Scientist: The target is a bacterial Asp/Glu racemase, possibly just one domain of it.

Its sequence: MRYGWRARIGHIAPAILDTSAEEFRKLLPDGVLHVGLTISEPIQTLGAEQAAAAFERMVEAGKRLAREQVDAIVCGGAPVALSRGPNGDAELADLLRRETGLPVVTANGAVVDALQLLGARSLVAVSPFLESRNQEIGKFLAASGFRVLATRGLGLVNNIDFATQSAEAAYDLARQTAAAHPEAEAIYIACPRWPVVDIIAALEADTGKPVVAAAAAMVWGALRALGIGKSRPGYGRLLESLRSSAAPPAGRGL

The starting 90-residue minibinder: LKTNLKKEQAKQDILQYAKESYEASEKILKTMAENLEKLIKDYFANPSAGNMRQFLENAKDIFEDTQDQLKAVIIRFQLKSREVLLAIPK

Computed backbone of the complex, before any changes:
Amino acid sequence: MRYGWRARIGHIAPAILDTSAEEFRKLLPDGVLHVGLTISEPIQTLGAEQAAAAFERMVEAGKRLAREQVDAIVCGGAPVALSRGPNGDAELADLLRRETGLPVVTANGAVVDALQLLGARSLVAVSPFLESRNQEIGKFLAASGFRVLATRGLGLVNNIDFATQSAEAAYDLARQTAAAHPEAEAIYIACPRWPVVDIIAALEADTGKPVVAAAAAMVWGALRALGIGKSRPGYGRLLESLRSSAAPPAGRGL
Amino acid sequence: LKTNLKKEQAKQDILQYAKESYEASEKILKTMAENLEKLIKDYFANPSAGNMRQFLENAKDIFEDTQDQLKAVIIRFQLKSREVLLAIPK
């Protein structure tokens, strides 16, 4: 077997310390290669001028990945896209599609599409972030048509803190938050750097609710956009959905 | 005294989780065996060089899927046991 024999997925990440690449590698089926490129920005503290510059660097990174002949582009850096307003995610996707001719999946677009596929209209969200960042996540999901019953976080700020945060902390927080809102139809785990993909199946089994983790939504979105019906089991209902369908999705960021 | 009762309850809960893990693993391995049996029968119904390549690929997928499912069983056992153990009073 050779690397990338099924597909090559270009992944734009905001920071050098990028544990989302490790989450991608756990989720990607055999023969799907992850090709990462970072823009090396501490996006959690960007001002308006820095956020605009970071947006342009994300577009350039996508064009560089296209020159390496990747089959699709997945964009991390949701805060950079959102800094342009509620349509910034769609703007990034549209610009990259025009510039590269490739399918493009954004982190927030993938999450919205994943929640819609699973039939969820209400949800709880958890993150490693500060409350201000959680409020931004809640606003984005509400603007996307979801009833956000709660957002809860761990109050962390730095990439190293997200990357080294335990999966058990995500499991505990998500389970407790879902228990407080039994009417919630889904659980969203934000931050693709939080190492959580291994606990998705257990969390679904123990709560009875579908779980959308950010990295899993991004991988799902890319595989669906490429018509790849192969997925690894044991990572939740979202990735299992690929085994029954290979049709290209019609949604935000896909 | 009451701490000892909580420790004994935690032990019984974890023993139940171990039983559930065994039962889940048994179903996963049974499904693997059924899928391999079907795959073997399908190949010998129409053997060829192209079908041999597909058979080997599908067998690999079945074994890899089984490994991933068993890993999920182990992780769930660990998470449930950790929750019960952390709830024991000091």

Where does the binder sit?

Colleague: Its second helix lies across target helices bearing Glu168, Asp172, Asp198 and Asp206, and loops bearing Asp30, Arg232 and Pro233. Every structure and binding outcome here is predicted, and none is measured.

Scientist: What does the first round, D61S in that second helix, do?

Colleague: Predicted affinity holds about level. The binder's Asp61 only grazes target Lys230, while serine hydrogen-bonds to it, with no evident benefit. The start remains the parent sequence, the best so far and the base for the next swap.

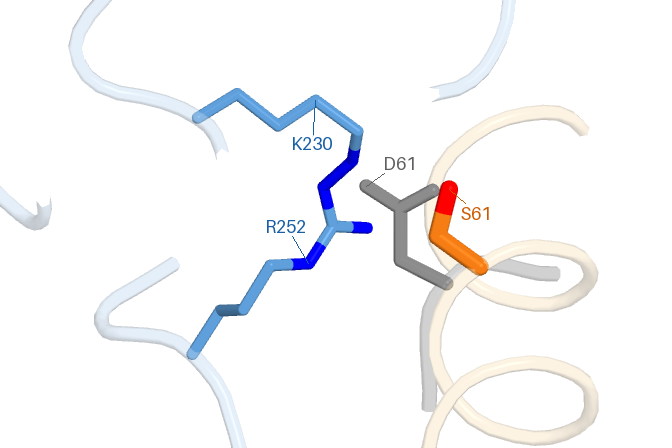
D61S beside target Lys230 and Arg252, with the old side chain gray, the new one orange and target residues blue. Dashes in these pictures mark polar contacts in a single prediction; a bond that most other predictions lack is treated as absent in the text.

Scientist: And K80R, farther along the helix?

Colleague: Predicted affinity rises, and Arg80 enters the parent sequence. Like lysine, it forms a salt bridge with target Asp206, but it also packs against that residue. Its broad guanidinium group may fit this acidic spot better.

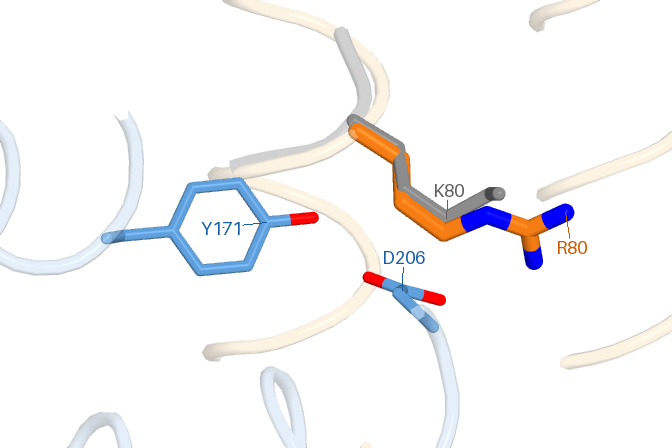
K80R with target Tyr171 and Asp206.

Scientist: What about E57I, earlier in the same helix?

Colleague: That swap raises predicted affinity and is kept. Glu57 has no stable partner, whereas isoleucine rests against target Trp5, plausibly covering hydrophobic surface. Nearby contacts shift too: the binder's Asp61 gains a salt bridge to target Arg6, while its Asp65 loses one to Arg243.

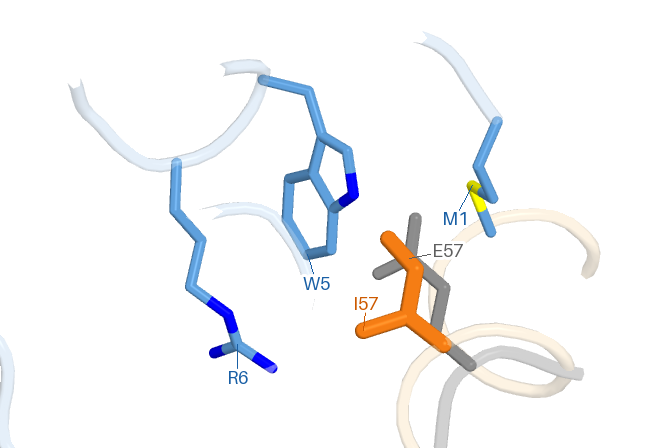
E57I with target Met1, Trp5 and Arg6.

Scientist: How does D61L fare?

Colleague: Predicted affinity falls sharply, so Asp61 stays. Leucine gives up the bridge to target Arg6 and the packing against Lys230, leaning on Asp30 instead. The binder's Ile57 also loses Trp5, suggesting that a nonpolar residue at 61 unsettles this end of the interface.

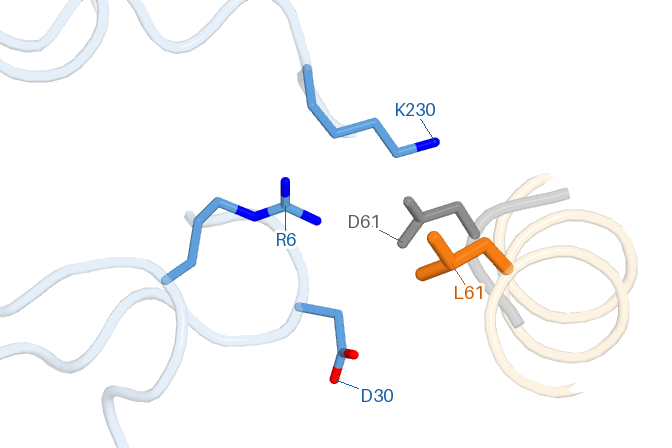
D61L with target Arg6, Asp30 and Lys230.

Scientist: What happens with D68S/R80I, both in the second helix?

Colleague: Together they lower predicted affinity, and neither is kept. Ser68 trades aspartate's bridge to target Arg232 and hydrogen bond to Tyr235 for a hydrogen bond to the Pro233 backbone. Ile80 merely brushes target Tyr171 and Asp206, where arginine packs against Asp206. Either loss could be responsible.

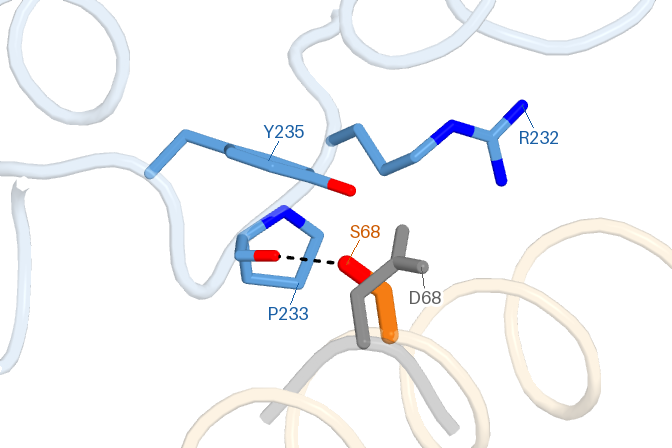
D68S with target Arg232, Pro233 and Tyr235.

Scientist: And I57P?

Colleague: Predicted affinity falls, leaving Ile57 in place. Proline loses the contact with target Trp5 and finds no other. Lacking a backbone amide hydrogen, it may also disturb the helix.

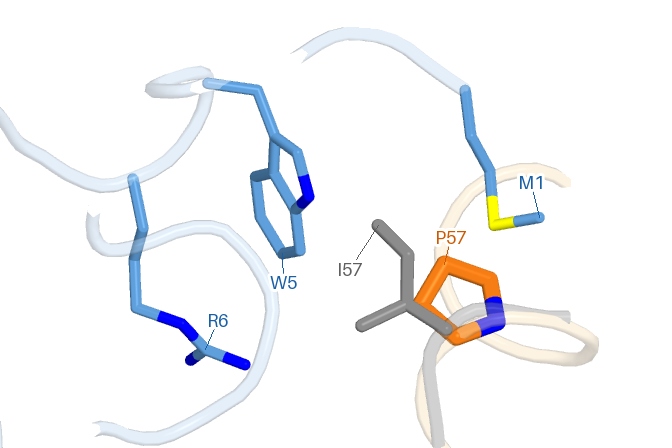
I57P with target Met1, Trp5 and Arg6.

Scientist: What comes of I75L/R82K, in the later part of that helix?

Colleague: A large fall in predicted affinity, so the pair is dropped. Leu75 touches target Asp198 and Ile199 as isoleucine does. Lys82 bridges to target Glu168 in place of arginine's partner Asp172, and the binder's Lys71 loses its bridge to Asp198. Side-chain shape probably matters here, though the two swaps cannot be separated.

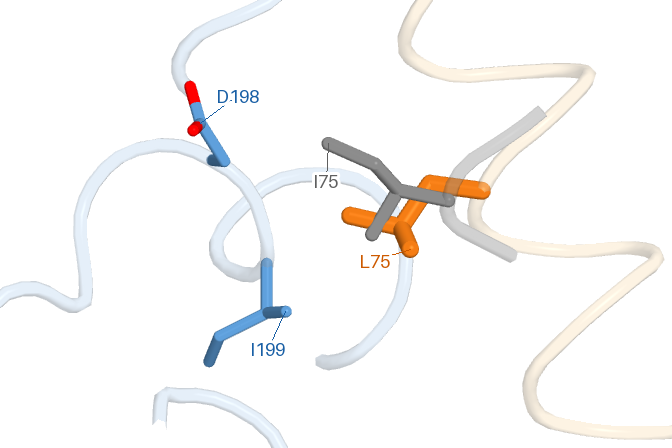
I75L with target Asp198 and Ile199.

Scientist: How about E64H/Q69S, near the middle of the helix?

Colleague: Predicted affinity scarcely moves, and the parent sequence stands. Position 64 only skims the target with either residue. Ser69 loosens glutamine's contact with target Pro233, while the binder's Asp65 gains a bridge to Arg232. These changes may be minor, or may cancel.

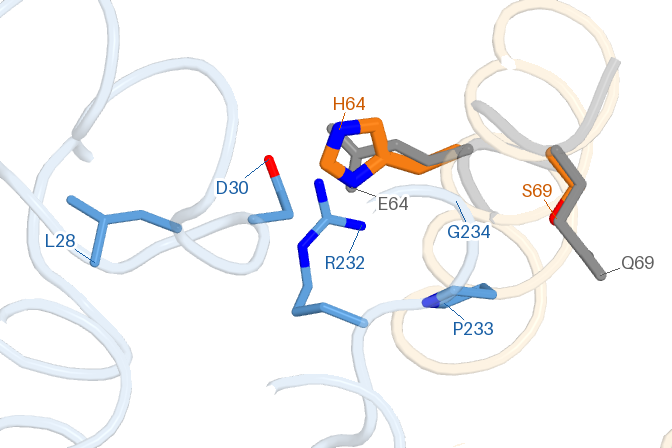
E64H/Q69S with target Leu28, Asp30, Arg232, Pro233 and Gly234.

Scientist: What does K71G do, also mid-helix?

Colleague: It lowers predicted affinity and is set aside. Lys71 bridges to target Asp198, despite lying near the target's positive Lys26. Glycine makes no lasting contact, and its flexibility may also weaken the helix.

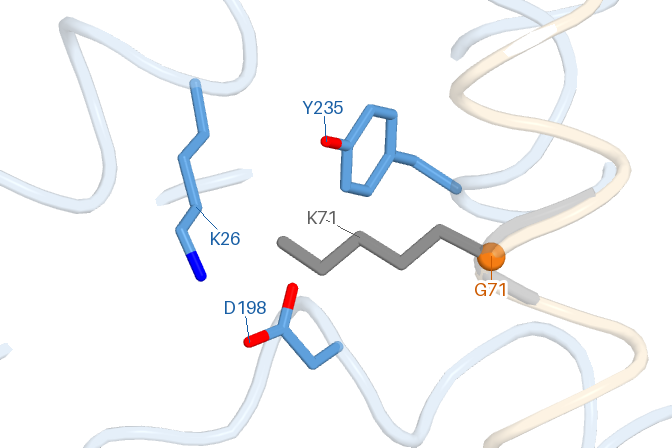
K71G with target Lys26, Asp198 and Tyr235.

Scientist: And reversing the charge, with K71D?

Colleague: Predicted affinity falls here too, so Lys71 remains. Aspartate loses the bridge to target Asp198 without pairing with Lys26. That suggests complementing the acid matters more than relieving repulsion between the lysines.

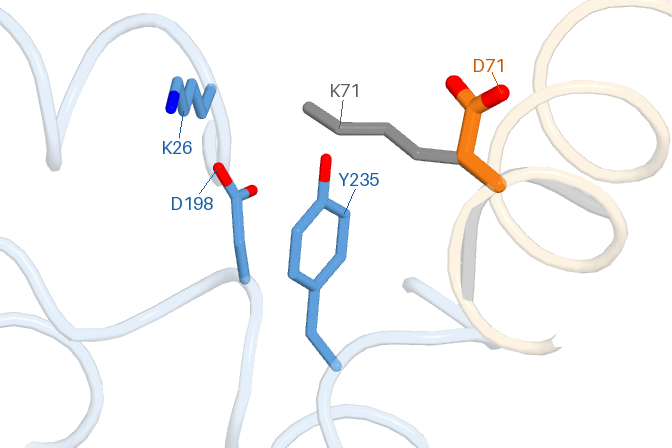
K71D with target Lys26, Asp198 and Tyr235.

Scientist: What about K71R/E83D?

Colleague: Predicted affinity is essentially unchanged, and neither swap carries forward. Arg71 only grazes target Asp198 and Tyr235, so a long, positive side chain may suffice without a firm bridge. Late in the helix, Asp83 keeps glutamate's bridge to target Arg175 but sits near the like-charged Asp172. The binder's Asp65 gains a bridge to Arg232, which could compensate.

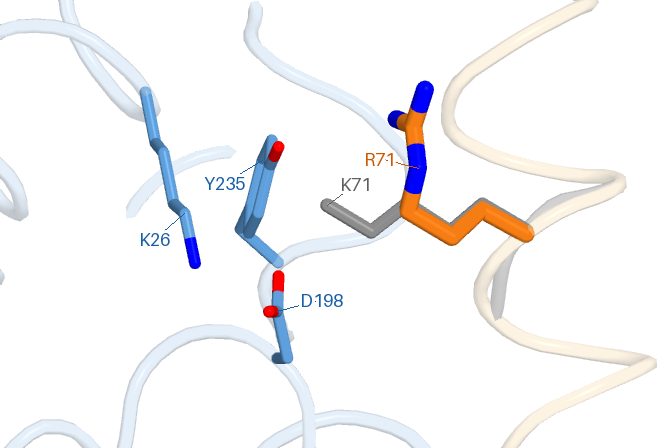
K71R with target Lys26, Asp198 and Tyr235.

Scientist: How does K6T/E64N fare, pairing a loop swap with a helix swap?

Colleague: Predicted affinity rises, and both join the parent sequence. Binder position 6 has no regular target contact before or after, and Asn64 drops glutamate's faint contact with target Asp30. The binder's Asp65 gains the Arg232 bridge, but that also appears in rounds without improvement. Removing negative charge near Asp30 might help, though the contacts do not settle the cause.

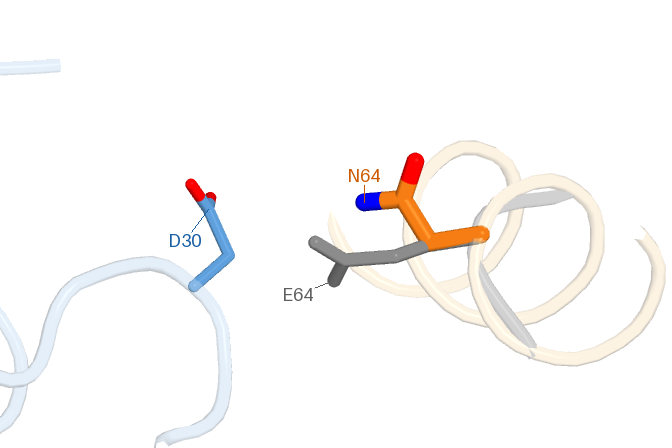
E64N with target Asp30.

Scientist: What does D61A do on this parent sequence?

Colleague: Predicted affinity falls steeply, and the swap is discarded. Alanine loses the bridge to target Arg6 and hardly reaches Lys230, while the binder's Asp65 switches from Arg232 to Arg243. This position seems to need polarity. Serine is tolerated in the first round, but it can hydrogen-bond, and that parent has no Arg6 bridge to lose.

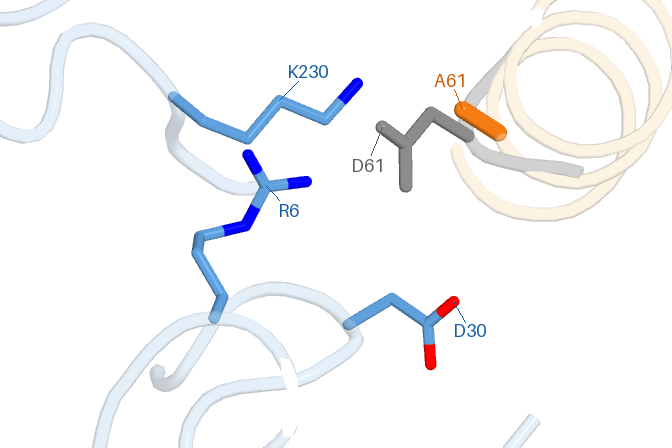
D61A with target Arg6, Asp30 and Lys230.

Scientist: And D61L, now alongside the binder's Thr6 and Asn64?

Colleague: Again there is a large fall in predicted affinity, so Asp61 is retained. Leucine leaves target Arg6 and Lys230 for Asp30, perhaps displacing the binder's Lys60, which loses its bridge there. Ile57 once more comes away from target Trp5.

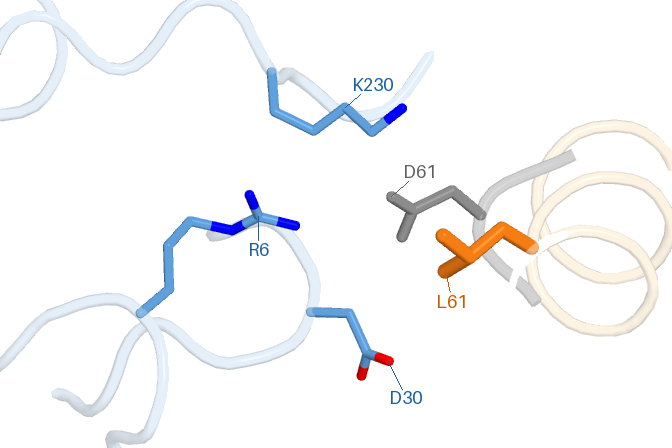
D61L with target Arg6, Asp30 and Lys230.

Scientist: What about L1H/D68Q, which includes the binder's opening loop?

Colleague: Predicted affinity falls a long way, and the parent sequence is unchanged. His1 weakens leucine's contact with target Gln176. Gln68 still packs against target Tyr235 and hydrogen-bonds to it, but Arg232 loses its bridges to both binder positions 65 and 68. The lost charge is a plausible cause, although Asp68 is never swapped alone.

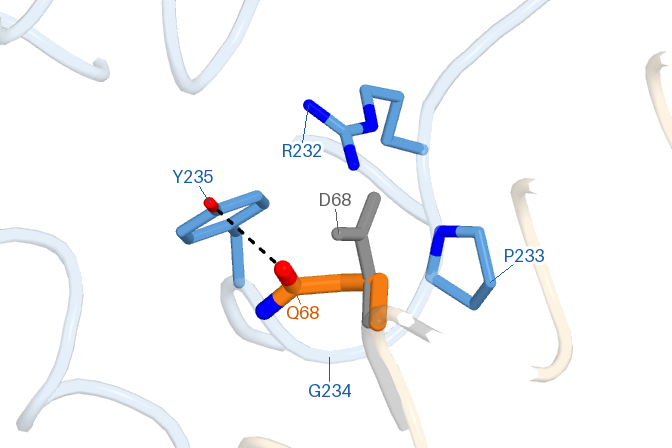
D68Q with target Arg232, Pro233, Gly234 and Tyr235.

Scientist: And L79F, back in the second helix?

Colleague: Predicted affinity stays about the same, so Leu79 remains. Phenylalanine keeps leucine's contacts with target Glu168, Tyr171 and Ile199 and adds Ala167. The patch apparently accepts a larger hydrophobic group without rewarding it.

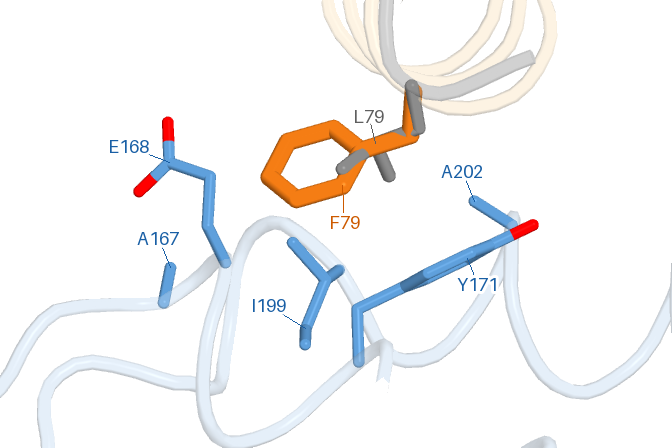
L79F with target Ala167, Glu168, Tyr171, Ile199 and Ala202.

Scientist: Which variant ranks highest overall?

Colleague: The one carrying K6T/E57I/E64N/K80R. Its predicted affinity is far above the start's, and its interface is modelled with confidence.

Its sequence: LKTNLTKEQAKQDILQYAKESYEASEKILKTMAENLEKLIKDYFANPSAGNMRQFLINAKDIFNDTQDQLKAVIIRFQLRSREVLLAIPK

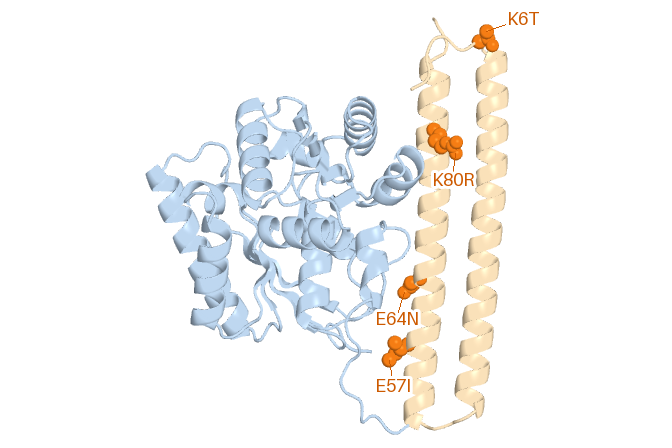
The final complex, with the target pale blue, the binder pale orange and side chains that differ from the start as orange spheres.

Scientist: So what does this target want from a binder?

Colleague: The predictions favor a helix that matches the target's charges patch by patch. At one end, that means hydrophobic Ile57 on target Trp5, Lys60 facing Asp30, and aspartates at 61, 65 and 68 facing Arg6, Lys230 and Arg232. Farther along, positive side chains at binder positions 71, 76, 80 and 82 meet target Asp198, Asp206 and Asp172, with arginine preferred at 80. Hydrophobic residues at 75 and 79 cover target Ile199, and an acid at 83 pairs with Arg175. Positions 60, 65 and 76 are never swapped, so their roles rest on modelled contacts alone.

The predictions disfavor leucine or alanine at 61 especially, along with proline at 57 and glycine or aspartate at 71. Paired swaps also argue against neutralizing Asp68 or assuming that I75L/R82K is harmless because it looks conservative.